# Reading mutations in a minibinder against PilZ

Target, the pilus assembly protein PilZ from Sphingomonadaceae: MAFASEQQQADARRHGRHRIMLAATFFSVHGEANGVLLDVSQGGAMLSASPPPPVGCRLLLERQNLEIPGIVRWVEGNRFGVQFEEPLSEPIVMALVSKGSQHNAN

Starting binder, a helical minibinder of 87 residues: SEKAEELKDLTESFVALVNKSYAKKYGKDEDFVRELKSIYDRWVAKIDAGELGKVIRELKDLVNELADLIGKDKYNEHMAKAEALAQ

Predicted starting complex, target first:
Amino acid sequence: MAFASEQQQADARRHGRHRIMLAATFFSVHGEANGVLLDVSQGGAMLSASPPPPVGCRLLLERQNLEIPGIVRWVEGNRFGVQFEEPLSEPIVMALVSKGSQHNAN
Amino acid sequence: SEKAEELKDLTESFVALVNKSYAKKYGKDEDFVRELKSIYDRWVAKIDAGELGKVIRELKDLVNELADLIGKDKYNEHMAKAEALAQ
């Protein structure tokens, strides 16, 4: 059984909120770890990592020079959900998920 | 207690910040991460034992020691939070 159906994956691709599979880094008391950012909203994110951080772990999520503090609220297999300490602005969310024509320079 | 949980949160956030700042400046260093984790674990044990004042003092000392590494804004933030907990 797959984690998501083909329909769910197709819907995410069309609506832009579940289309991401983006490399991300996070830092905690355990040091630096790499993960995959799977979903982002203003209030939180879903990631995968092996191993995932434990529930309750505070971390800094880093992508594209953005540093976002959060706390792990759930872990399921290699996936985990992070609640951000402060909600992200809409432009920051868009920067995290957008690969539009003018965002990429360096 | 509520202060104990707040102090645990502050130390955890600070250690995460130091690990990020150190890695950005010097690269990955597993020995540094291990040593810093050991400091954090001792803080948690002291907090669980009710020694909040000792941990607050040690945290403030380390924030001062690492001020250049973490930068002025993060130094001010963590020092202010530690001082608020010391009341």

The site on the target combines strand residues, including Phe27, Arg58, Leu60, Glu62 and Glu67, with a loop running from Ser28 to Gly31. The binder meets it mainly through helices 1 and 2. All structures and outcomes here come from computation, and none has been measured in an assay.

Each round mutates the parent, meaning the best design so far, and is judged against it. Residues belong to the binder unless marked as the target's.

## Round 1: Lys28Arg

Q: Is Lys28Arg a gain, a loss or neutral for predicted binding?

A: Neutral. Lys28, in a binder loop, rests against target Glu32. Arginine keeps the positive charge but only grazes that residue, and Leu17 loses contact with target Leu60. Neither contact seems decisive here, and the starting design remains the parent.

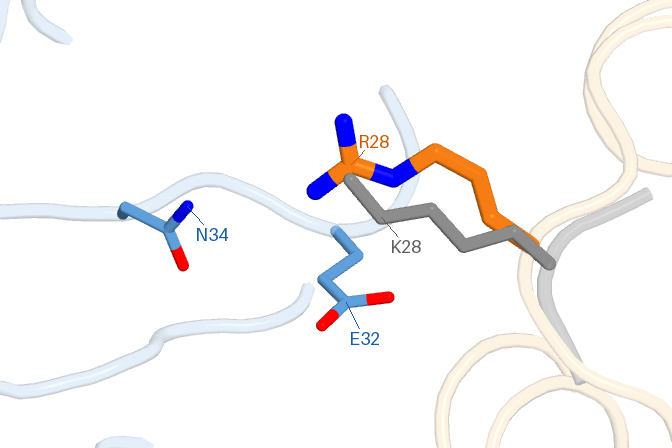
Lys28Arg, with the old side chain in gray, the new one in orange, and target Glu32 and Asn34 in blue. Dashes in these pictures mark polar contacts in a single prediction; the text follows the consensus of the predictions, so the two can differ.

## Round 2: Asp9Ala

Q: Is the Asp9Ala variant predicted to hold the target more tightly?

A: Seemingly yes. Asp9 in helix 1 forms a salt bridge with target Arg58, which alanine gives up while still touching the arginine. Elsewhere, Lys20 gains a salt bridge to target Glu62, and Leu17 leaves target Leu60. A small side chain may suit this spot better than a charge that is costly to strip of water. Asp9Ala is carried forward.

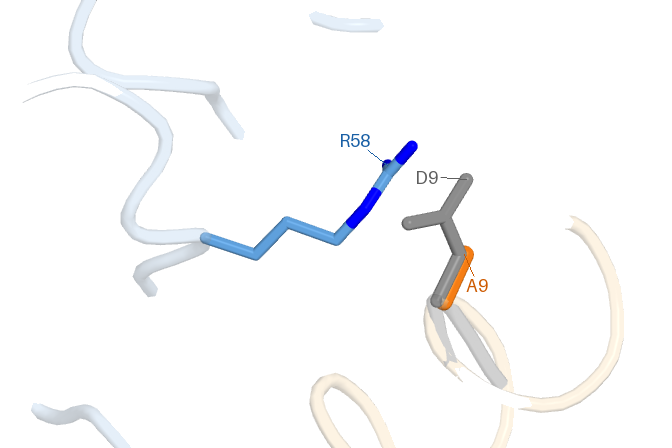
Asp9Ala beside target Arg58.

## Round 3: Glu65Lys

Q: With Glu65Lys, is the binder expected to become less sticky toward the target?

A: No, it is predicted to become stickier. Neither side chain at this helix 3 position makes a lasting target contact, and Lys20 loses its salt bridge to target Glu62, so the contacts do not explain the gain. Glu65Lys joins the parent.

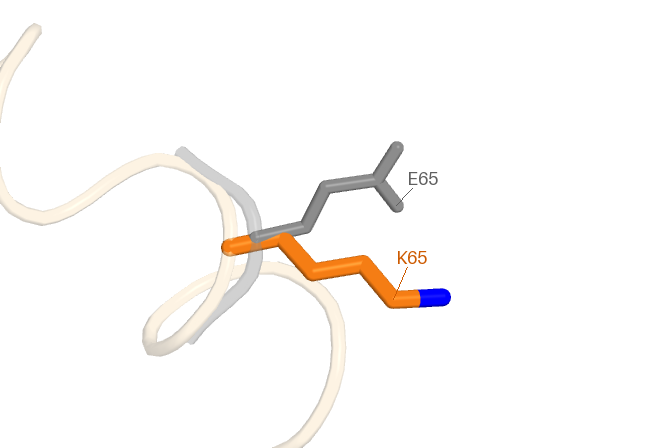
Glu65Lys, with no target residue near enough to draw.

## Round 4: Asn19Ser

Q: Is Asn19Ser worth synthesizing if the goal is tighter binding?

A: No, it is predicted to bind far worse. Asn19 in helix 1 hydrogen-bonds to the backbone of target Ser28 and lies against target Gly31. Serine only brushes these residues and their neighbours. Although polar, it is probably too short to make the same bond. Asn19 stays.

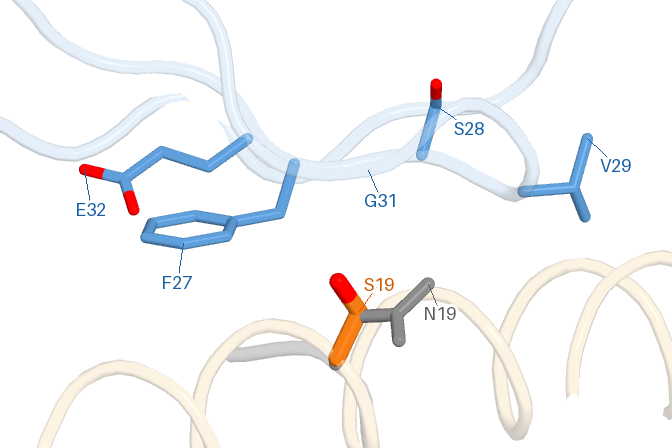
Asn19Ser with target Phe27, Ser28, Val29, Gly31 and Glu32.

## Round 5: Val15Gln/Tyr40Ile

Q: Would dropping Val15Gln/Tyr40Ile from a test panel mean missing a better predicted binder?

A: No, predicted binding declines sharply. Val15 in helix 1 and Tyr40 in helix 2 both press against target Val29. The variant cannot be placed reliably on the target, so its contacts are unknown. Adding a polar amide and removing an aromatic ring may spoil the valine's nonpolar surroundings, but the two effects cannot be separated. Neither mutation is kept.

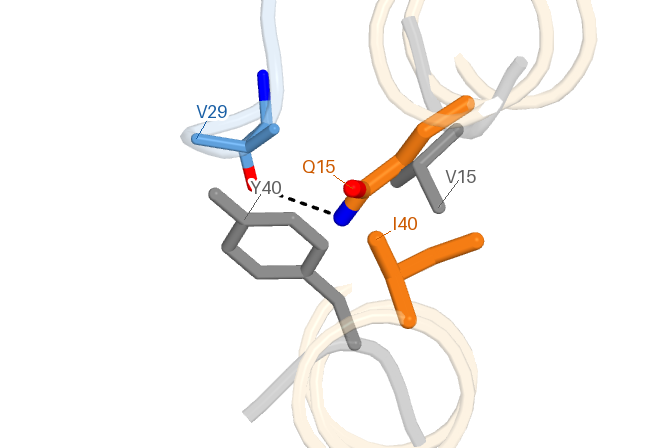
Val15Gln/Tyr40Ile with target Val29.

## Round 6: Glu12Asp

Q: Does Glu12Asp count as a gain, a loss or neutral for computed binding?

A: A loss. Glu12 in helix 1 touches target Val29 and Arg58 and hydrogen-bonds to the arginine's backbone. Aspartate, one carbon shorter, forms a salt bridge with that arginine but loses both the backbone bond and the valine contact. Reach seems to matter more than charge pairing, and Glu12 stays.

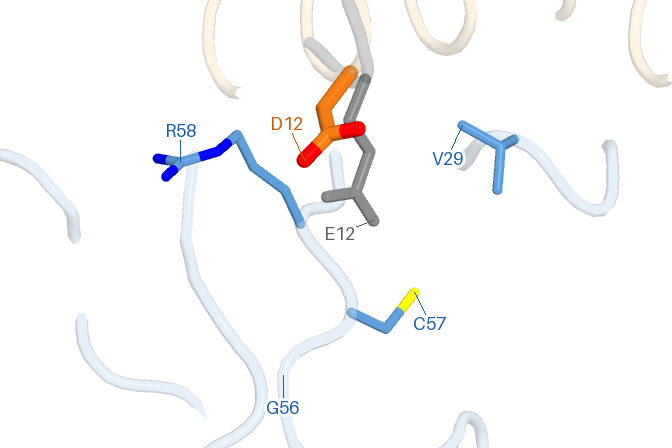
Glu12Asp with target Val29, Gly56, Cys57 and Arg58.

## Round 7: Tyr40Met

Q: Does Tyr40Met tighten the binder's modelled grip?

A: Seemingly not; the predicted grip loosens greatly. Methionine still meets target Val29, and Lys20 regains its salt bridge to target Glu62, so the contacts alone do not account for the drop. A broad, rigid ring may cover the valine better than a flexible chain does. The parent keeps Tyr40.

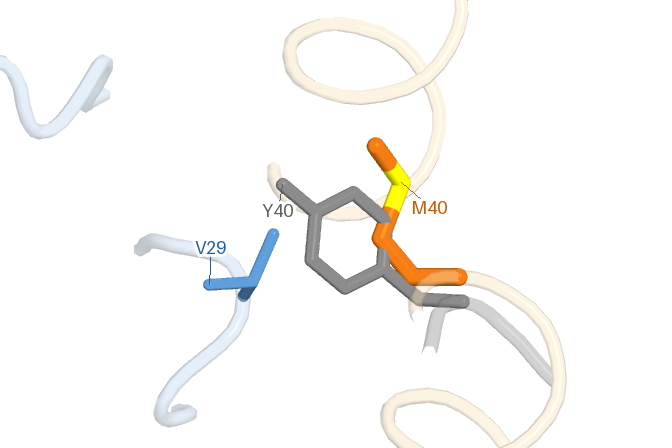
Tyr40Met beside target Val29.

## Round 8: Ala9Leu

Q: Does Ala9Leu make the binder less sticky in the prediction?

A: Yes, it is computed to be less sticky. Leucine touches target Arg58 as alanine does. Lys20 gains the salt bridge to target Glu62, while Lys28 loses contact with target Glu32. Alanine now outranks both a charged and a larger nonpolar residue, which suggests that small size is its advantage. Ala9 stays.

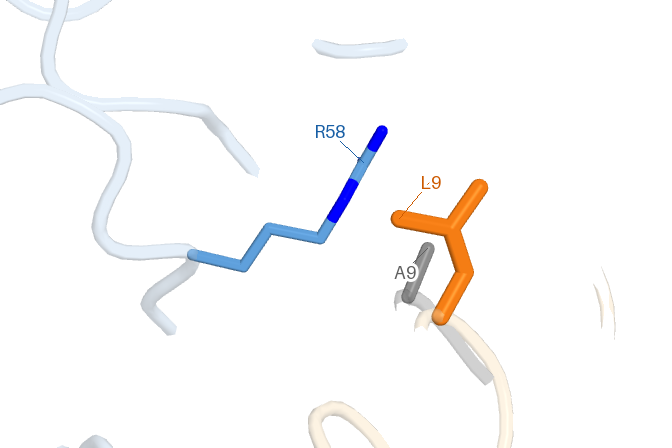
Ala9Leu beside target Arg58.

## Round 9: Ala16Asn

Q: For tighter binding, is Ala16Asn worth making?

A: Probably not; predicted binding looks about the same. Ala16 in helix 1 sits against target Ser28. Asparagine keeps that contact, reaches target Phe27 and hydrogen-bonds to the backbones of target Val29 and Arg58. However, Glu12 loses contact with target Val29. That loss, or the cost of burying an amide, may cancel the new bonds. The parent is unchanged.

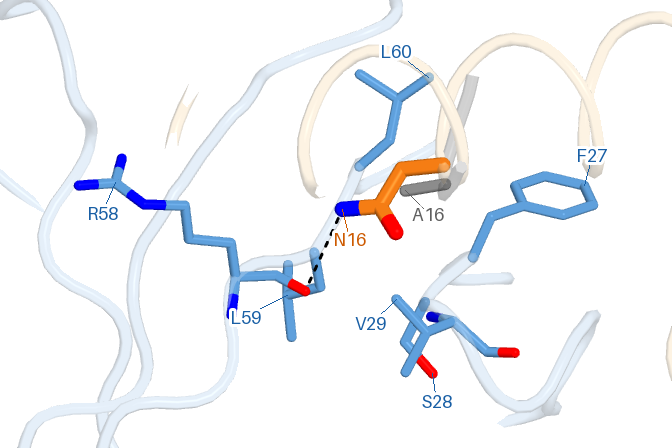
Ala16Asn among target Phe27, Ser28, Val29, Arg58, Leu59 and Leu60.

## Round 10: Glu12His

Q: Would leaving out Glu12His mean overlooking a better predicted binder?

A: No, computed binding falls steeply. Histidine keeps the contacts with target Val29 and Arg58, including the backbone hydrogen bond, and adds target Cys57. Lys20 pairs with target Glu62, and Lys28 leaves target Glu32. These changes do not readily explain so large a loss, though glutamate's combination of length and negative charge may matter beside the arginine. Glu12 is retained.

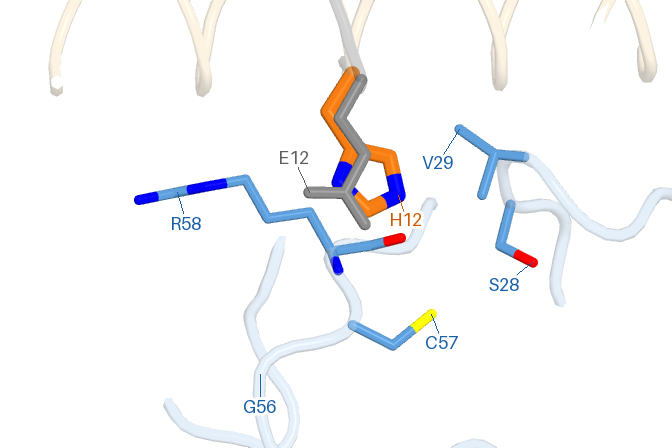
Glu12His with target Ser28, Val29, Gly56, Cys57 and Arg58.

## Round 11: Glu12Tyr/Lys37Tyr

Q: Which label fits the predicted effect of Glu12Tyr/Lys37Tyr on binding: gain, loss or neutral?

A: Loss, and a large one. In the parent, Glu12 and the helix 2 residue Lys37 both lie against target Val29. No dependable arrangement of the complex emerges for the variant. Two bulky rings may crowd the target loop, although neither can be blamed individually. Both are set aside.

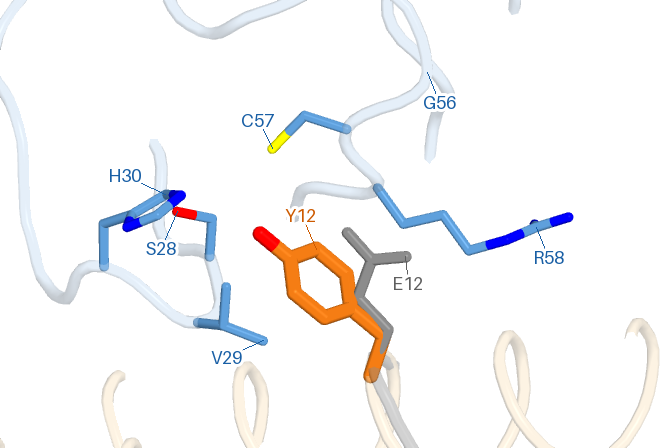
Glu12Tyr, with the variant overlaid on the parent's pose, near target Ser28, Val29, His30 and Arg58.

## Round 12: Glu30Ser

Q: Is the Glu30Ser variant expected to hold on more tightly?

A: Seemingly yes. Neither glutamate nor serine at this helix 2 position contacts the target consistently, so the interface offers no direct explanation. Like Glu65Lys, the mutation removes a negative charge, which leaves a longer-range electrostatic effect as one possibility. Glu30Ser is carried forward.

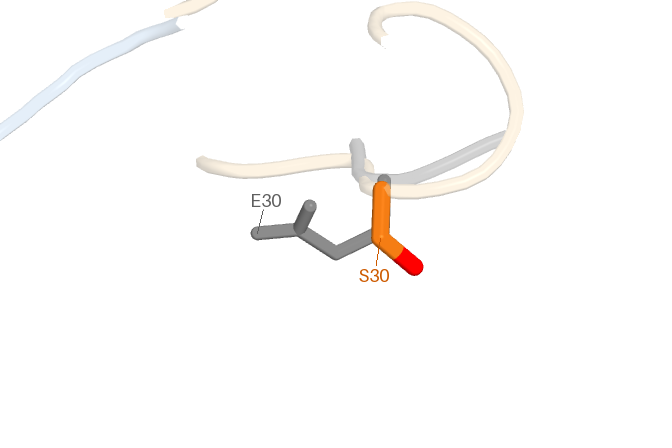
Glu30Ser, with no target residue within drawing range.

## Round 13: Lys20Met/Leu36Met

Q: With Lys20Met/Leu36Met, does the modelled binder become less sticky?

A: No, it is predicted to be stickier. Lys20 in helix 1 lies across target Phe27, Leu60, Glu62 and Glu67, forming a salt bridge with the last. Methionine still touches target Phe27, Leu60 and Glu67, and plausibly suits the two nonpolar residues better. Lys24 now leans on target Glu62 and pairs with target Glu67, while Lys74 loses its bridge to that residue and Ala16 leaves target Leu60.

Position 36 in helix 2 has no persistent target contact before or after. Neither mutation is tested alone, so the credit belongs to the pair, and both enter the parent.

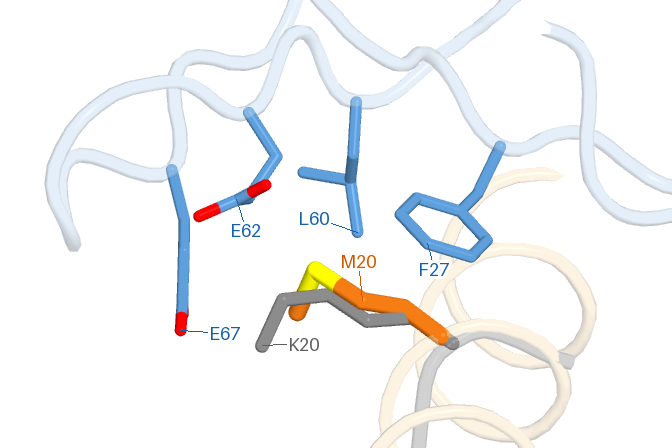
Lys20Met with target Phe27, Leu60, Glu62 and Glu67.

## Round 14: Ser13Arg/Lys72Glu

Q: Does Ser13Arg/Lys72Glu merit synthesis if tighter binding is the aim?

A: No, it is expected to bind far worse. Ser13 in helix 1 skims target Arg58 and Glu85, whereas arginine finds no stable partner. Position 72 in helix 4 has none in either form. The binder shifts on the target: Glu12 loses target Val29 and its backbone bond to target Arg58, and Val33 loses target Gly31. Repulsion between Arg13 and target Arg58 is conceivable, but Lys72Glu may also contribute. Neither is kept.

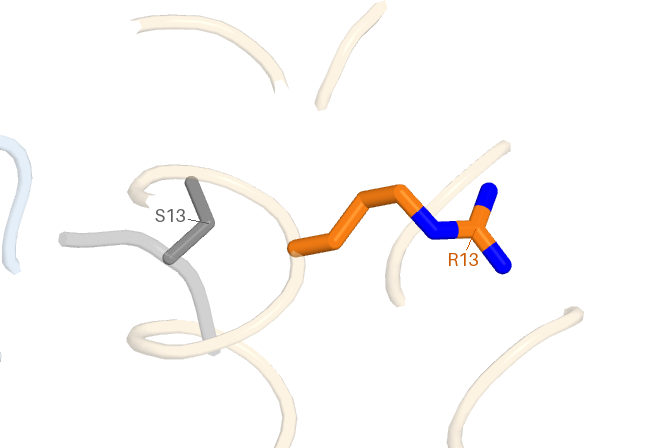
Ser13Arg, with the parent overlaid on the new pose and no target residue close enough to draw.

## Round 15: Glu12Asn/Tyr40Glu

Q: If Glu12Asn/Tyr40Glu is cut from the panel, is a better predicted binder missed?

A: No, modelled binding is much weaker. Both original residues touch target Val29, and the variant's placement is too uncertain to assign contacts. The pair shortens and neutralizes position 12 while replacing the ring at 40 with a charge. Either could be harmful, given the earlier single mutations at these positions. The parent stands.

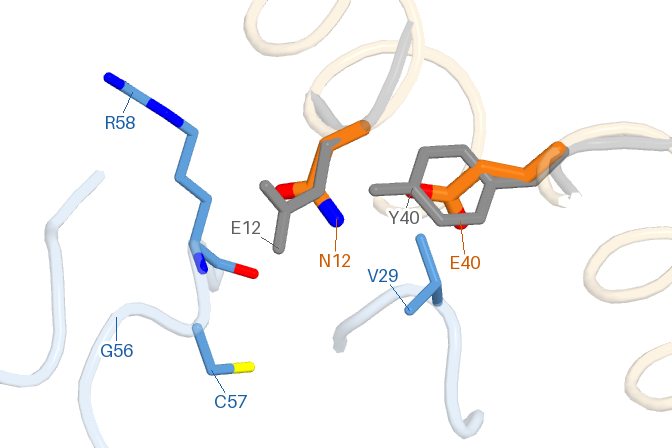
Glu12Asn/Tyr40Glu overlaid on the parent's pose, with target Val29, Gly56, Cys57 and Arg58.

## Round 16: Lys37His/Tyr40Arg

Q: For predicted binding, is Lys37His/Tyr40Arg a gain, a loss or neutral?

A: A large loss. Histidine maintains the contact that Lys37 makes with target Val29, but Arg40 hardly reaches the valine that tyrosine rests against, and Glu12 loses contact with it too. Poorer cover of this nonpolar side chain is a likely cause, though each mutation's share is unknown. Neither is carried forward.

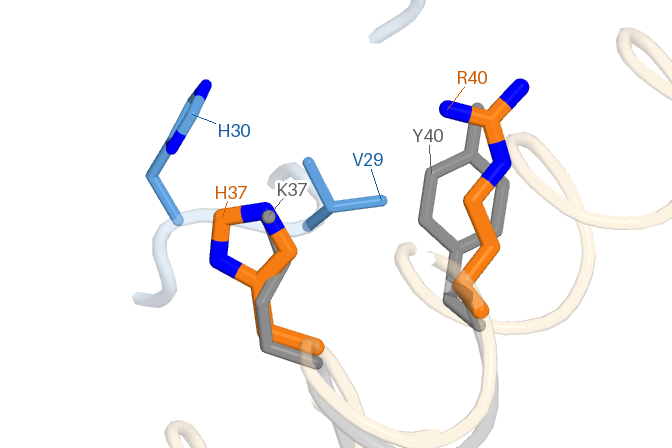
Lys37His/Tyr40Arg with target Val29 and His30.

## Round 17: Lys37Trp

Q: Does Lys37Trp give a firmer computed hold on the target?

A: Seemingly not; the predicted hold is far looser. Lys37 lies against target Val29, presumably using the hydrocarbon part of its side chain. Tryptophan makes no sustained target contact, and the binder changes position. The large ring may not fit where the slender lysine does, and Lys37 stays.

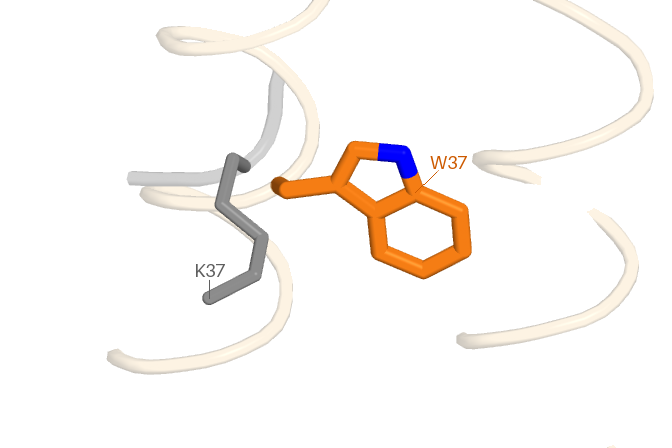
Lys37Trp, with the parent overlaid on the new pose and no target residue near enough to show.

## The resulting design

The best design overall is the one from round 13, carrying Asp9Ala/Lys20Met/Glu30Ser/Leu36Met/Glu65Lys. Its predicted binding is far better than that of the start, and its interface is modelled with confidence.

Final sequence: SEKAEELKALTESFVALVNMSYAKKYGKDSDFVREMKSIYDRWVAKIDAGELGKVIRELKDLVNKLADLIGKDKYNEHMAKAEALAQ

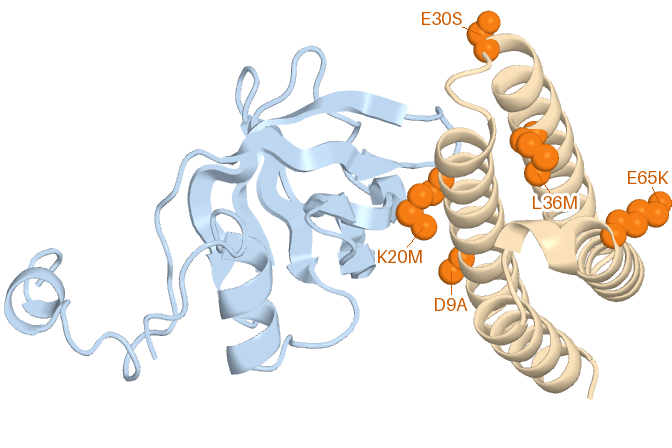
The final complex, with the target in pale blue, the binder in pale orange and side chains that differ from the start as orange spheres.

## What this target wants from a binder

The predictions favor enclosing target Val29 with Glu12, Val15, Lys37 and Tyr40. Single mutations support a long acidic side chain at 12, a slender one at 37 and an aromatic ring at 40, while the nonpolar Val15 is tested only in a pair. They also favor polar groups that reach the target's backbone, with Glu12 bonding to target Arg58 and Asn19 to target Ser28.

Along the strands, the preferred design places a small Ala9 beside target Arg58, nonpolar Leu17 and Met20 against target Leu60, and a positive Lys24 by target Glu62 and Glu67. Met20 also covers target Phe27, though its benefit is seen only together with Met36. Replacing the glutamates at 30 and 65 helps for reasons the contacts do not reveal.

The predictions argue against shortening positions 12 or 19, putting a ring at 12, adding bulk at 9 or 37, and replacing Tyr40. They also caution against judging a mutation by added salt bridges or hydrogen bonds, since several variants gain these without improving.